Mutating an antibody Fv against a Verrucomicrobiota glutaredoxin family protein

Target sequence: MKPSRPIFYTKTGCPWCEEARDVLERRGIAYDEKVVTKDPAAFAEMQRISGQTKAPVLDWSGEILADFGAAELEPFLASRV

Starting Fv: VH: QVQLQESGPGLVAPSQSLSITCTVSGFSLTDAAVNWVRQPPGKGLEWLGMIEINGAADYNSALKSRLSISKDNSKSQVFLKMNSLHTDDTARYYCARDLVDALEYWGQGTTVTVSS VL: DIVLTQSPASLSASVGETVTITCRASGNIYFELAWYQQKQGKSPQLLVYYADNLLDGVPSRFSGSGSGTQYSLKINSLQPDDFGSYYCQHIGIPSTFGGGTKLEIK

Computed backbone of the complex, before any changes:
């Protein structure tokens, strides 16, 4: 099973985003990051796929994780990598 | 063109409930969050709450027990309800569309006076 | 909940001057700050979002800055159209506004 390159939506200075980034990098997961604070189109995209204005949001090949921290992210990744 | 328009009762008696409708056009409520803000005469802005595209709502902590925000996507309407009104609730009430955590588009506001 | 302390509460300045309005948060708000202008009798208008992002169409003489608990709006070379009230907002949840700054022509 080969993981697709996930898209990681973040806000500038967001502590939850930093925690999530640390998890992704510690597990060696390559990802593309969209910082929505400078990009209204990326913000609209994040909002559309997650249903909310809150970051972080992770798009794992169409599977959306939203409203999460490290506690939710770790088991999410363990079952997919 | 993005537009928001508030419609409310004008005058309401103390202890009663306030209901205000925000009607939107130029965008879908499935594409953007909507916020409520009020401004007492001659005073500053006070955030009341917001509703996400998925229907989840968040509220001003001091007012949470008296507030309810809901919407009907098919009618392009967002609803604000406030119970147990005081004269201090006299204000202009605005709805506004969220853009990157900020409020880019505002309605004209509707004045609500709470008086006997 | 975050309390925003805006200063000064009122300010008189002449056309052509540079002014700075400040907004101090009761705790770290991680750049989650917006600035609004409100003219008498009108709805607020967004100027800056996420501390330093200028909304398209807002004149470049406006700029936002700051981090942590301290944020500022700077207006270079004031124009007649810039007089009115200014509000900062913590744009996290729950959201709060500062008390406002009235900018008057000297």

The site spans the target's Lys11–Pro15 and Val36–Lys54 stretches, both part loop and part helix. Heavy-chain CDR-H2 faces target Gly51–Lys54, CDR-H3 meets Lys11, Thr37, Pro40 and Phe43, and the light chain covers Thr12, Gly13, Pro15 and Thr37. Numbering is sequential along each chain, not by an antibody scheme. All structures and binding effects here are computed predictions, not measurements. The reference is the best design so far, initially the starting Fv.

Trial 1. Carrying heavy-chain A33I and V100S, the Fv is predicted to bind far more weakly than the reference. No reliable pose emerges. In the reference, the Ala33 backbone hydrogen-bonds to target Gln47, and Val100 rests against target Thr37, Pro40 and Phe43. Isoleucine may crowd the first contact, and polar serine may suit the largely nonpolar patch poorly.

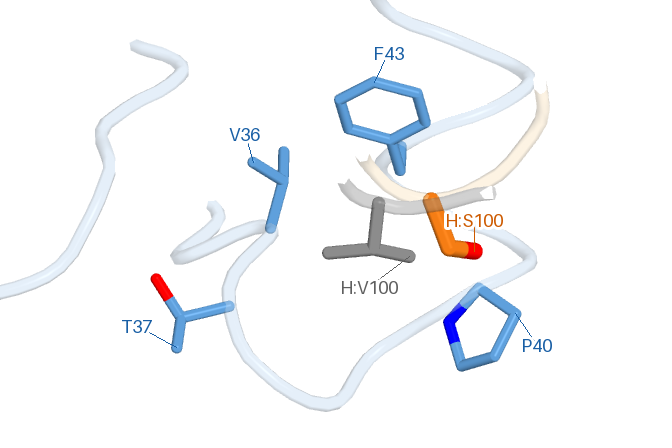
Heavy-chain V100S beside target Thr37, Pro40 and Phe43, with the old side chain gray, the new one orange and target residues blue. In every panel, a dashed line is a polar contact in that particular model; a bond that most other predictions lack is treated as absent in the text.

Trial 2. Compared with the reference, the Fv with heavy-chain V100L and light-chain F31H shows a loss of predicted affinity. Leu100 keeps target Pro40 and Phe43 but misses Thr37, and the more polar His31 gives up phenylalanine's contact with target Thr12. New contacts from heavy-chain Asp31 to target Gln47 and Asp101 to target Phe43 apparently do not compensate.

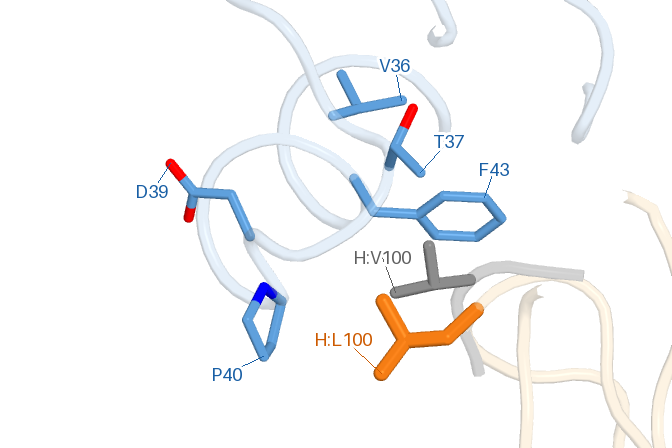
Heavy-chain V100L with target Thr37, Pro40 and Phe43.

Trial 3. The Fv bearing light-chain A51V and I93T performs like the reference in the prediction. Position 51 makes no lasting target contact with either side chain, and Thr93 only grazes target Lys54. Light-chain Phe31 loses target Thr12 at no evident cost, so that contact alone may not explain trial 2.

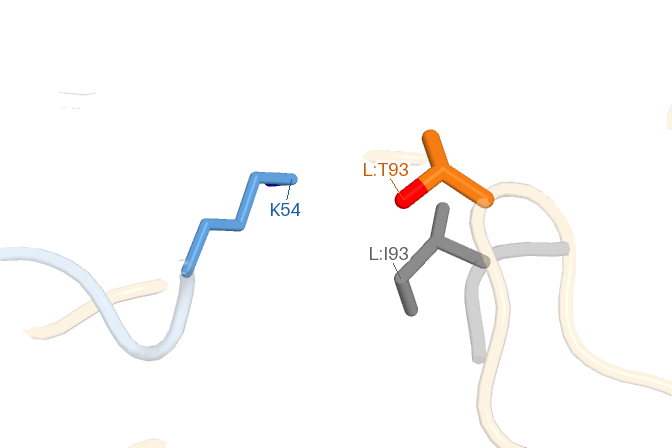
Light-chain I93T near target Lys54.

Trial 4. Once heavy-chain E52Y and light-chain F31N are made, the modelled interaction is severely undermined. The complex cannot be placed with confidence. Reference Glu52 lies against target Gln52 and Thr53, hydrogen-bonds to the Thr53 backbone and side chain, and forms a salt bridge with Lys54. A bulky, neutral ring probably cannot reproduce this network, though Asn31 may also contribute by removing a nonpolar surface beside target Thr12.

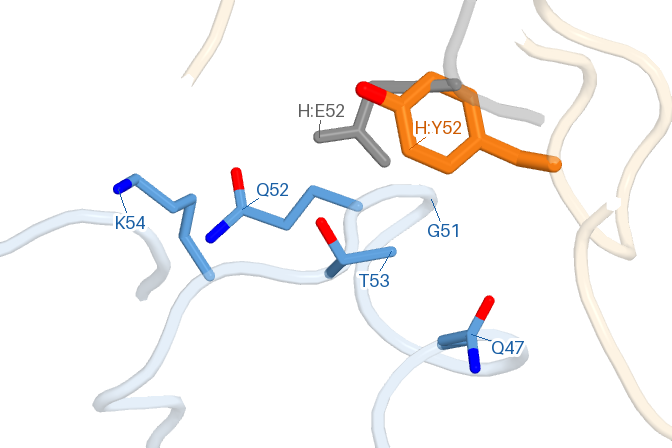
Heavy-chain E52Y with target Gln52, Thr53 and Lys54.

Trial 5. With heavy-chain L99Y and light-chain F31L, the Fv is expected to be a stronger binder than the reference. Leu99 only skims target Pro40, whereas Tyr99 settles against it, plausibly because aromatic rings stack well on proline. Leu31 retains target Thr12, and heavy-chain Asp101 gains contact with target Phe43. The credit cannot be divided, and both mutations enter the reference.

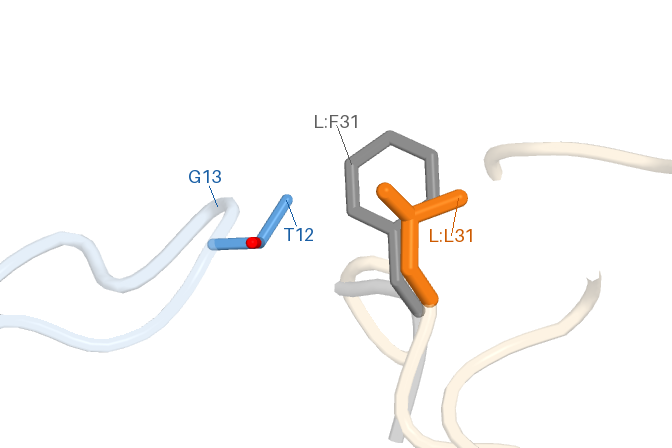
Light-chain F31L beside target Thr12 and Gly13.

Trial 6. Relative to the new reference, heavy-chain D58E with light-chain A51V brings a gain in computed affinity. Glu58 keeps aspartate's salt bridge to target Lys54, perhaps more comfortably with its extra methylene. Val51 still has no steady target contact, and heavy-chain Ala33 loses its hydrogen bond to target Gln47, so the contacts do not explain the gain. Both mutations are carried forward.

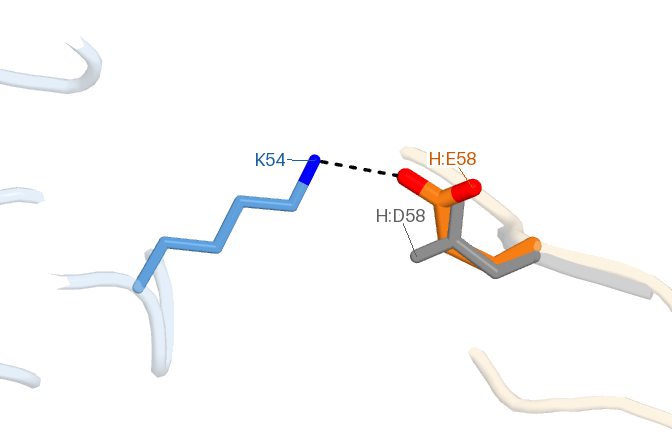
Heavy-chain D58E with target Lys54.

Trial 7. The Fv bearing heavy-chain A32N and E52K falls far short of the reference in predicted binding. Position 32 stays at the fringe of target Gln47. Lys52 still touches target Gln52 but loses both hydrogen bonds to Thr53, and the salt bridge from heavy-chain Glu58 to target Lys54 disappears. Lysine's ammonium cannot accept hydrogen bonds and likely repels Lys54.

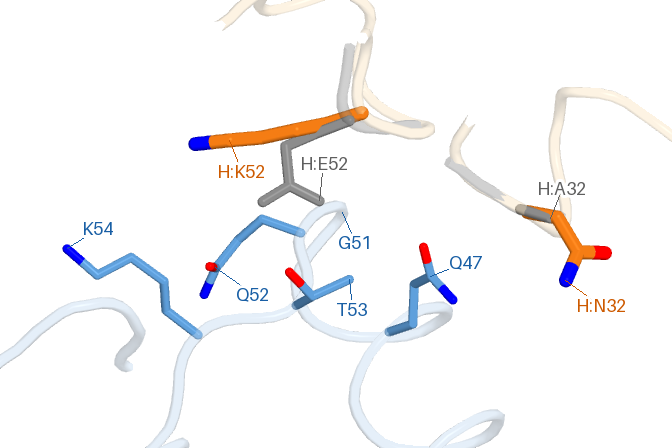
Heavy-chain E52K and A32N with target Gln47, Gln52, Thr53 and Lys54.

Trial 8. After heavy-chain D31P and E52L, the predicted interaction is badly weakened. No dependable pose is found. Asp31 has only marginal contact with target Gln47, although proline could distort CDR-H1. Leucine is close to glutamate in size but its side chain cannot hydrogen-bond to target Thr53, suggesting that filling the space is not enough.

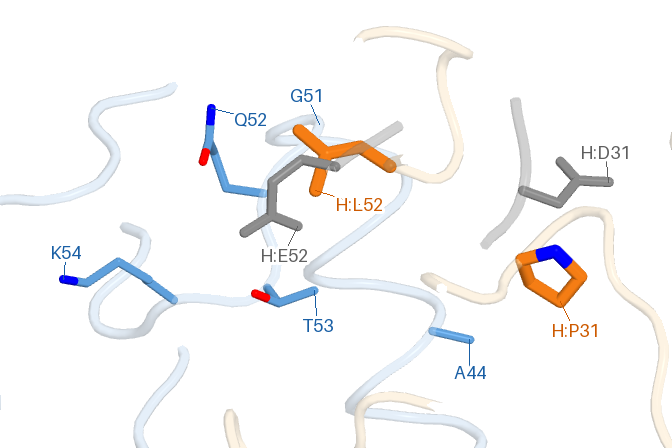
Heavy-chain E52L and D31P with target Ala44, Gln52, Thr53 and Lys54.

Trial 9. Carrying heavy-chain E52R and light-chain Y50G, the Fv is modelled as a much weaker binder than the reference. Its placement is uncertain. Arginine replaces the hydrogen-bond acceptor for target Thr53 with a positive charge near Lys54, while glycine removes the ring that covers target Thr37. Either change could be costly.

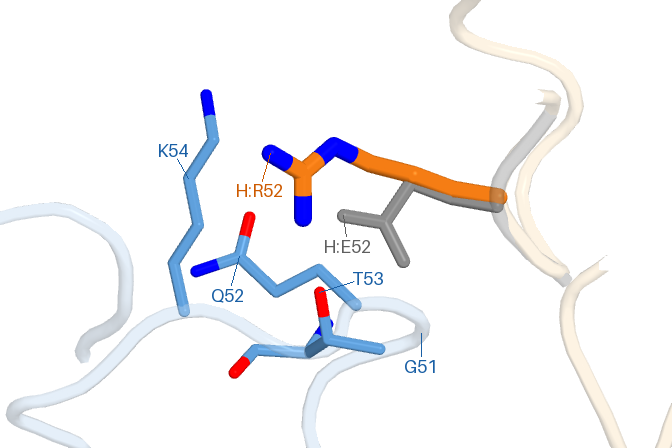
Heavy-chain E52R laid onto the earlier design's pose, with target Gln52, Thr53 and Lys54.

Trial 10. Against the reference, the Fv with heavy-chain E58W and V100L shows essentially no change in predicted affinity. Trp58 trades the salt bridge for packing against target Lys54, whose long aliphatic stem can suit a ring. Leu100 again misses target Thr37, and light-chain Leu31 loses target Thr12. Leucine at 100 thus seems tolerable here, unless tryptophan offsets a cost.

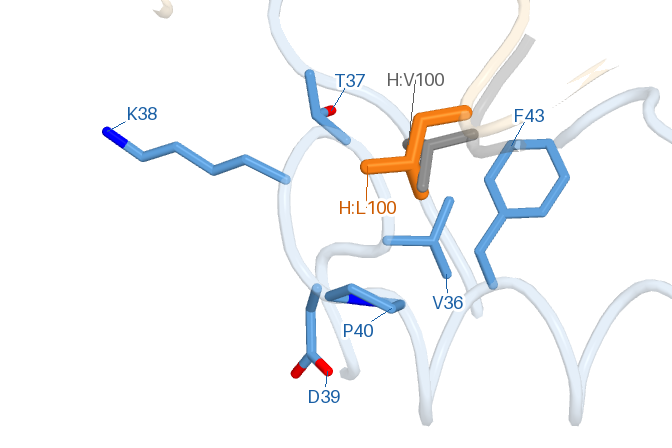
Heavy-chain V100L with target Thr37, Pro40 and Phe43.

Trial 11. The Fv bearing heavy-chain D98E and light-chain I91T is computed to perform like the reference. Asp98 brushes target Phe43, Gln47 and Thr53, while Glu98 brushes only Thr53. Position 91 stays out of steady contact. Keeping the charge at one peripheral position and adding a hydroxyl at another appears to matter little.

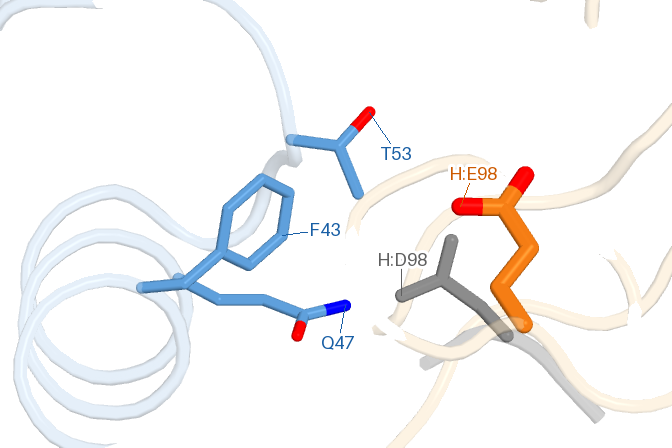
Heavy-chain D98E near target Phe43, Gln47 and Thr53.

Trial 12. Once heavy-chain D31S and light-chain Y49F are made, the modelled interaction is preserved. Ser31 grazes target Gln47 as aspartate does. In the framework, Phe49 keeps a faint contact with target Thr37 and drops one with Pro40. Neither the carboxylate nor the tyrosine hydroxyl seems important.

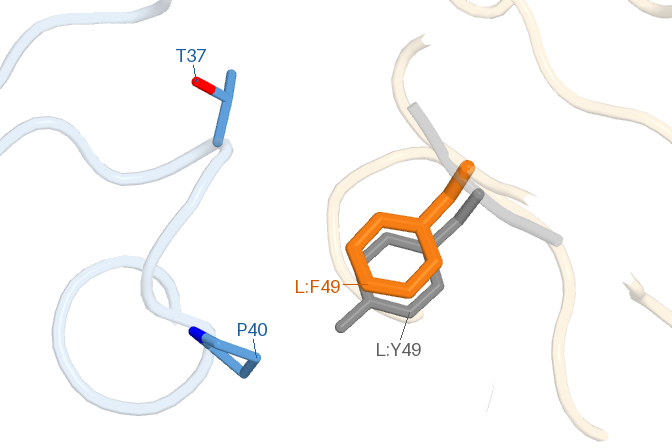
Light-chain Y49F near target Thr37 and Pro40.

Trial 13. With heavy-chain E58Y and light-chain I91T, the Fv probably binds about as well as the reference, by the prediction. Tyr58 replaces the salt bridge to target Lys54 with a hydrogen bond, and Thr91 again makes no lasting contact. Together with trial 10, this suggests that position 58 can engage the lysine without a negative charge.

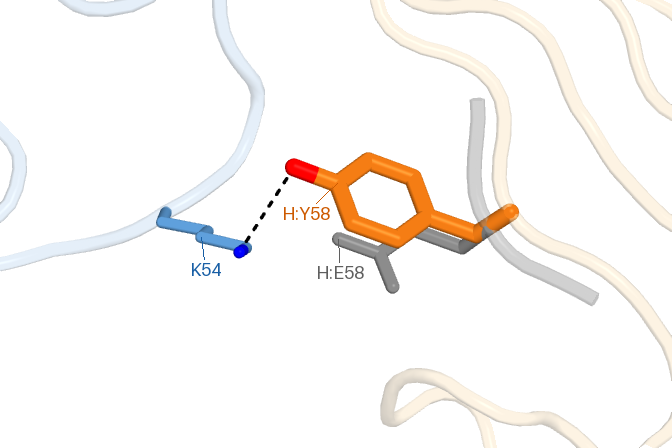
Heavy-chain E58Y with target Lys54.

Trial 14. Compared with the reference, the Fv carrying light-chain Y49F and Y50V shows a large loss of predicted affinity. Phe49 loses its faint target contacts. Val50 still touches target Thr37 and, along with light-chain Asn53, picks up Lys38, but heavy-chain Asp101 leaves target Phe43. Since Y49F is tolerated in trial 12, Y50V is the likelier cause, perhaps because valine cannot replace a broad ring.

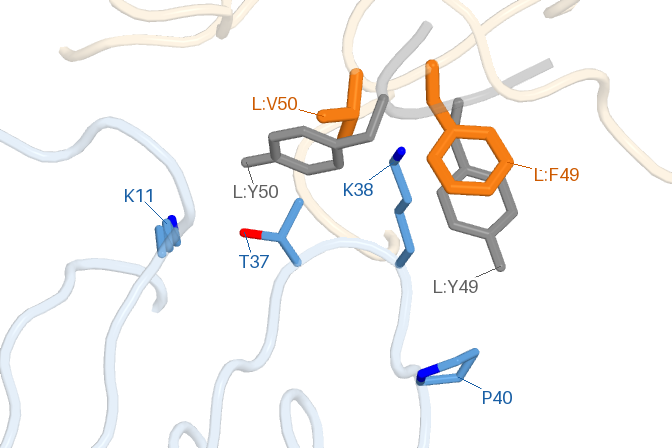
Light-chain Y50V and Y49F with target Lys11, Thr37, Lys38 and Pro40.

Trial 15. The Fv bearing light-chain L31G and Y50F underperforms the reference in modelled binding. Gly31 loses target Thr12, while Phe50 reaches Thr12, Thr37 and Lys38, and light-chain Asn53 also meets Lys38. The added contacts do not yield a gain. A looser CDR-L1 or the missing tyrosine hydroxyl could be responsible.

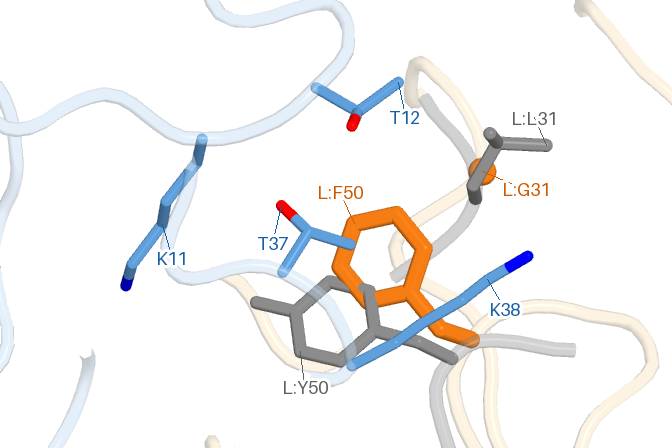
Light-chain Y50F and L31G with target Lys11, Thr12, Thr37 and Lys38.

Trial 16. Once heavy-chain E52D and I53T are made, the computed interaction is greatly undermined. No trustworthy pose results. Aspartate keeps the charge but may be too short for the hydrogen bonds to target Thr53. Threonine also shrinks the nonpolar surface that Ile53 lays against target Gln47 and Gly51, so length alone cannot be blamed.

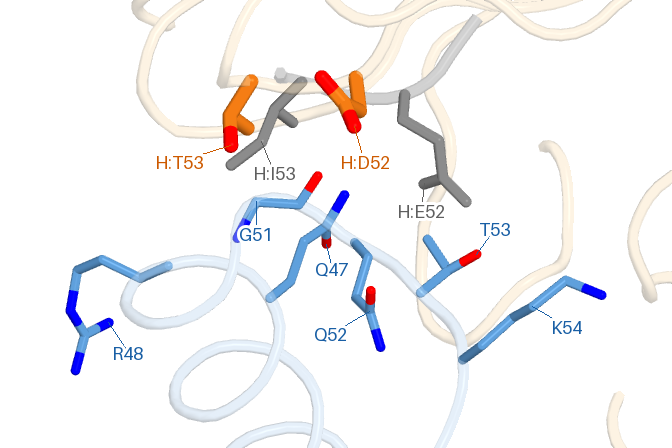
Heavy-chain I53T and E52D with target Gln47, Gly51, Gln52, Thr53 and Lys54.

Trial 17. Carrying heavy-chain N54D and light-chain Y50W, the Fv is predicted to bind much as the reference does. Asp54 keeps the backbone-to-backbone hydrogen bond with target Gly51. Lacking asparagine's amide donor, it loses the second bond there but forms one with target Gln52. Trp50 holds target Thr37 and adds Lys11, consistent with a large aromatic suiting this position.

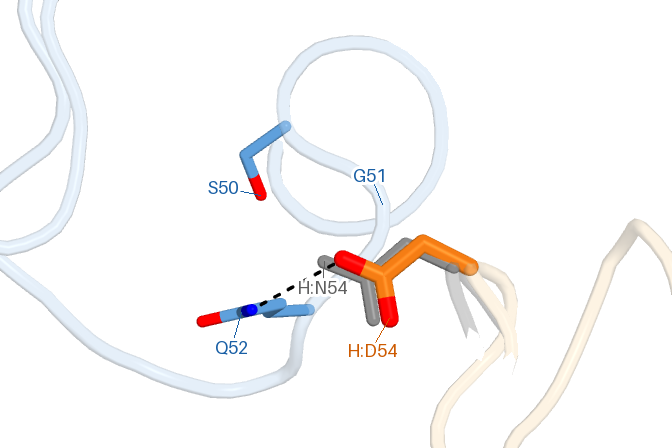
Heavy-chain N54D with target Ser50, Gly51 and Gln52.

The best design is the one from trial 6, with heavy-chain D58E and L99Y and light-chain F31L and A51V. It is predicted to bind far better than the starting Fv, and its modelled interface is moderately confident.

Final Fv: VH: QVQLQESGPGLVAPSQSLSITCTVSGFSLTDAAVNWVRQPPGKGLEWLGMIEINGAAEYNSALKSRLSISKDNSKSQVFLKMNSLHTDDTARYYCARDYVDALEYWGQGTTVTVSS VL: DIVLTQSPASLSASVGETVTITCRASGNIYLELAWYQQKQGKSPQLLVYYVDNLLDGVPSRFSGSGSGTQYSLKINSLQPDDFGSYYCQHIGIPSTFGGGTKLEIK

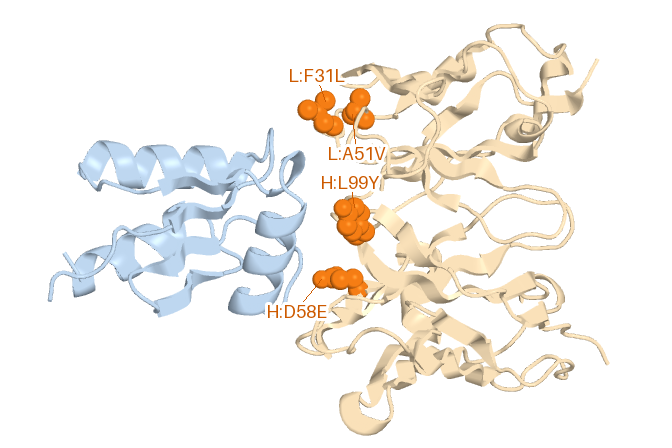
The final complex, with the target pale blue, the Fv pale orange and side chains that differ from the start as orange spheres.

For this target, the predictions favor glutamate at heavy-chain 52, hydrogen-bonded to target Thr53. Every replacement, whether aromatic, aliphatic, positive or shorter, fares far worse, though each comes with a second mutation. Beside it, they favor keeping heavy-chain Ile53 against target Gln47 and Gly51, with asparagine or aspartate at 54 bonding to Gly51. Heavy-chain 58 can meet target Lys54 with glutamate, tyrosine or tryptophan.

In CDR-H3, the favored arrangement is Tyr99 on target Pro40, a nonpolar residue such as valine at 100 against Pro40 and Phe43, and the unvaried Asp101 paired with target Lys11. In the light chain, it is leucine at 31 beside target Thr12 and tyrosine or tryptophan at 50 over target Thr37, with the unvaried Tyr30 on target Pro15.

The predictions argue against replacing heavy-chain Glu52 or putting a small residue at light-chain 50. More tentatively, they disfavor serine at heavy-chain 100 and polar residues or glycine at light-chain 31. Modest changes at the rim, such as light-chain 49, 91 and 93, offer no predicted gain.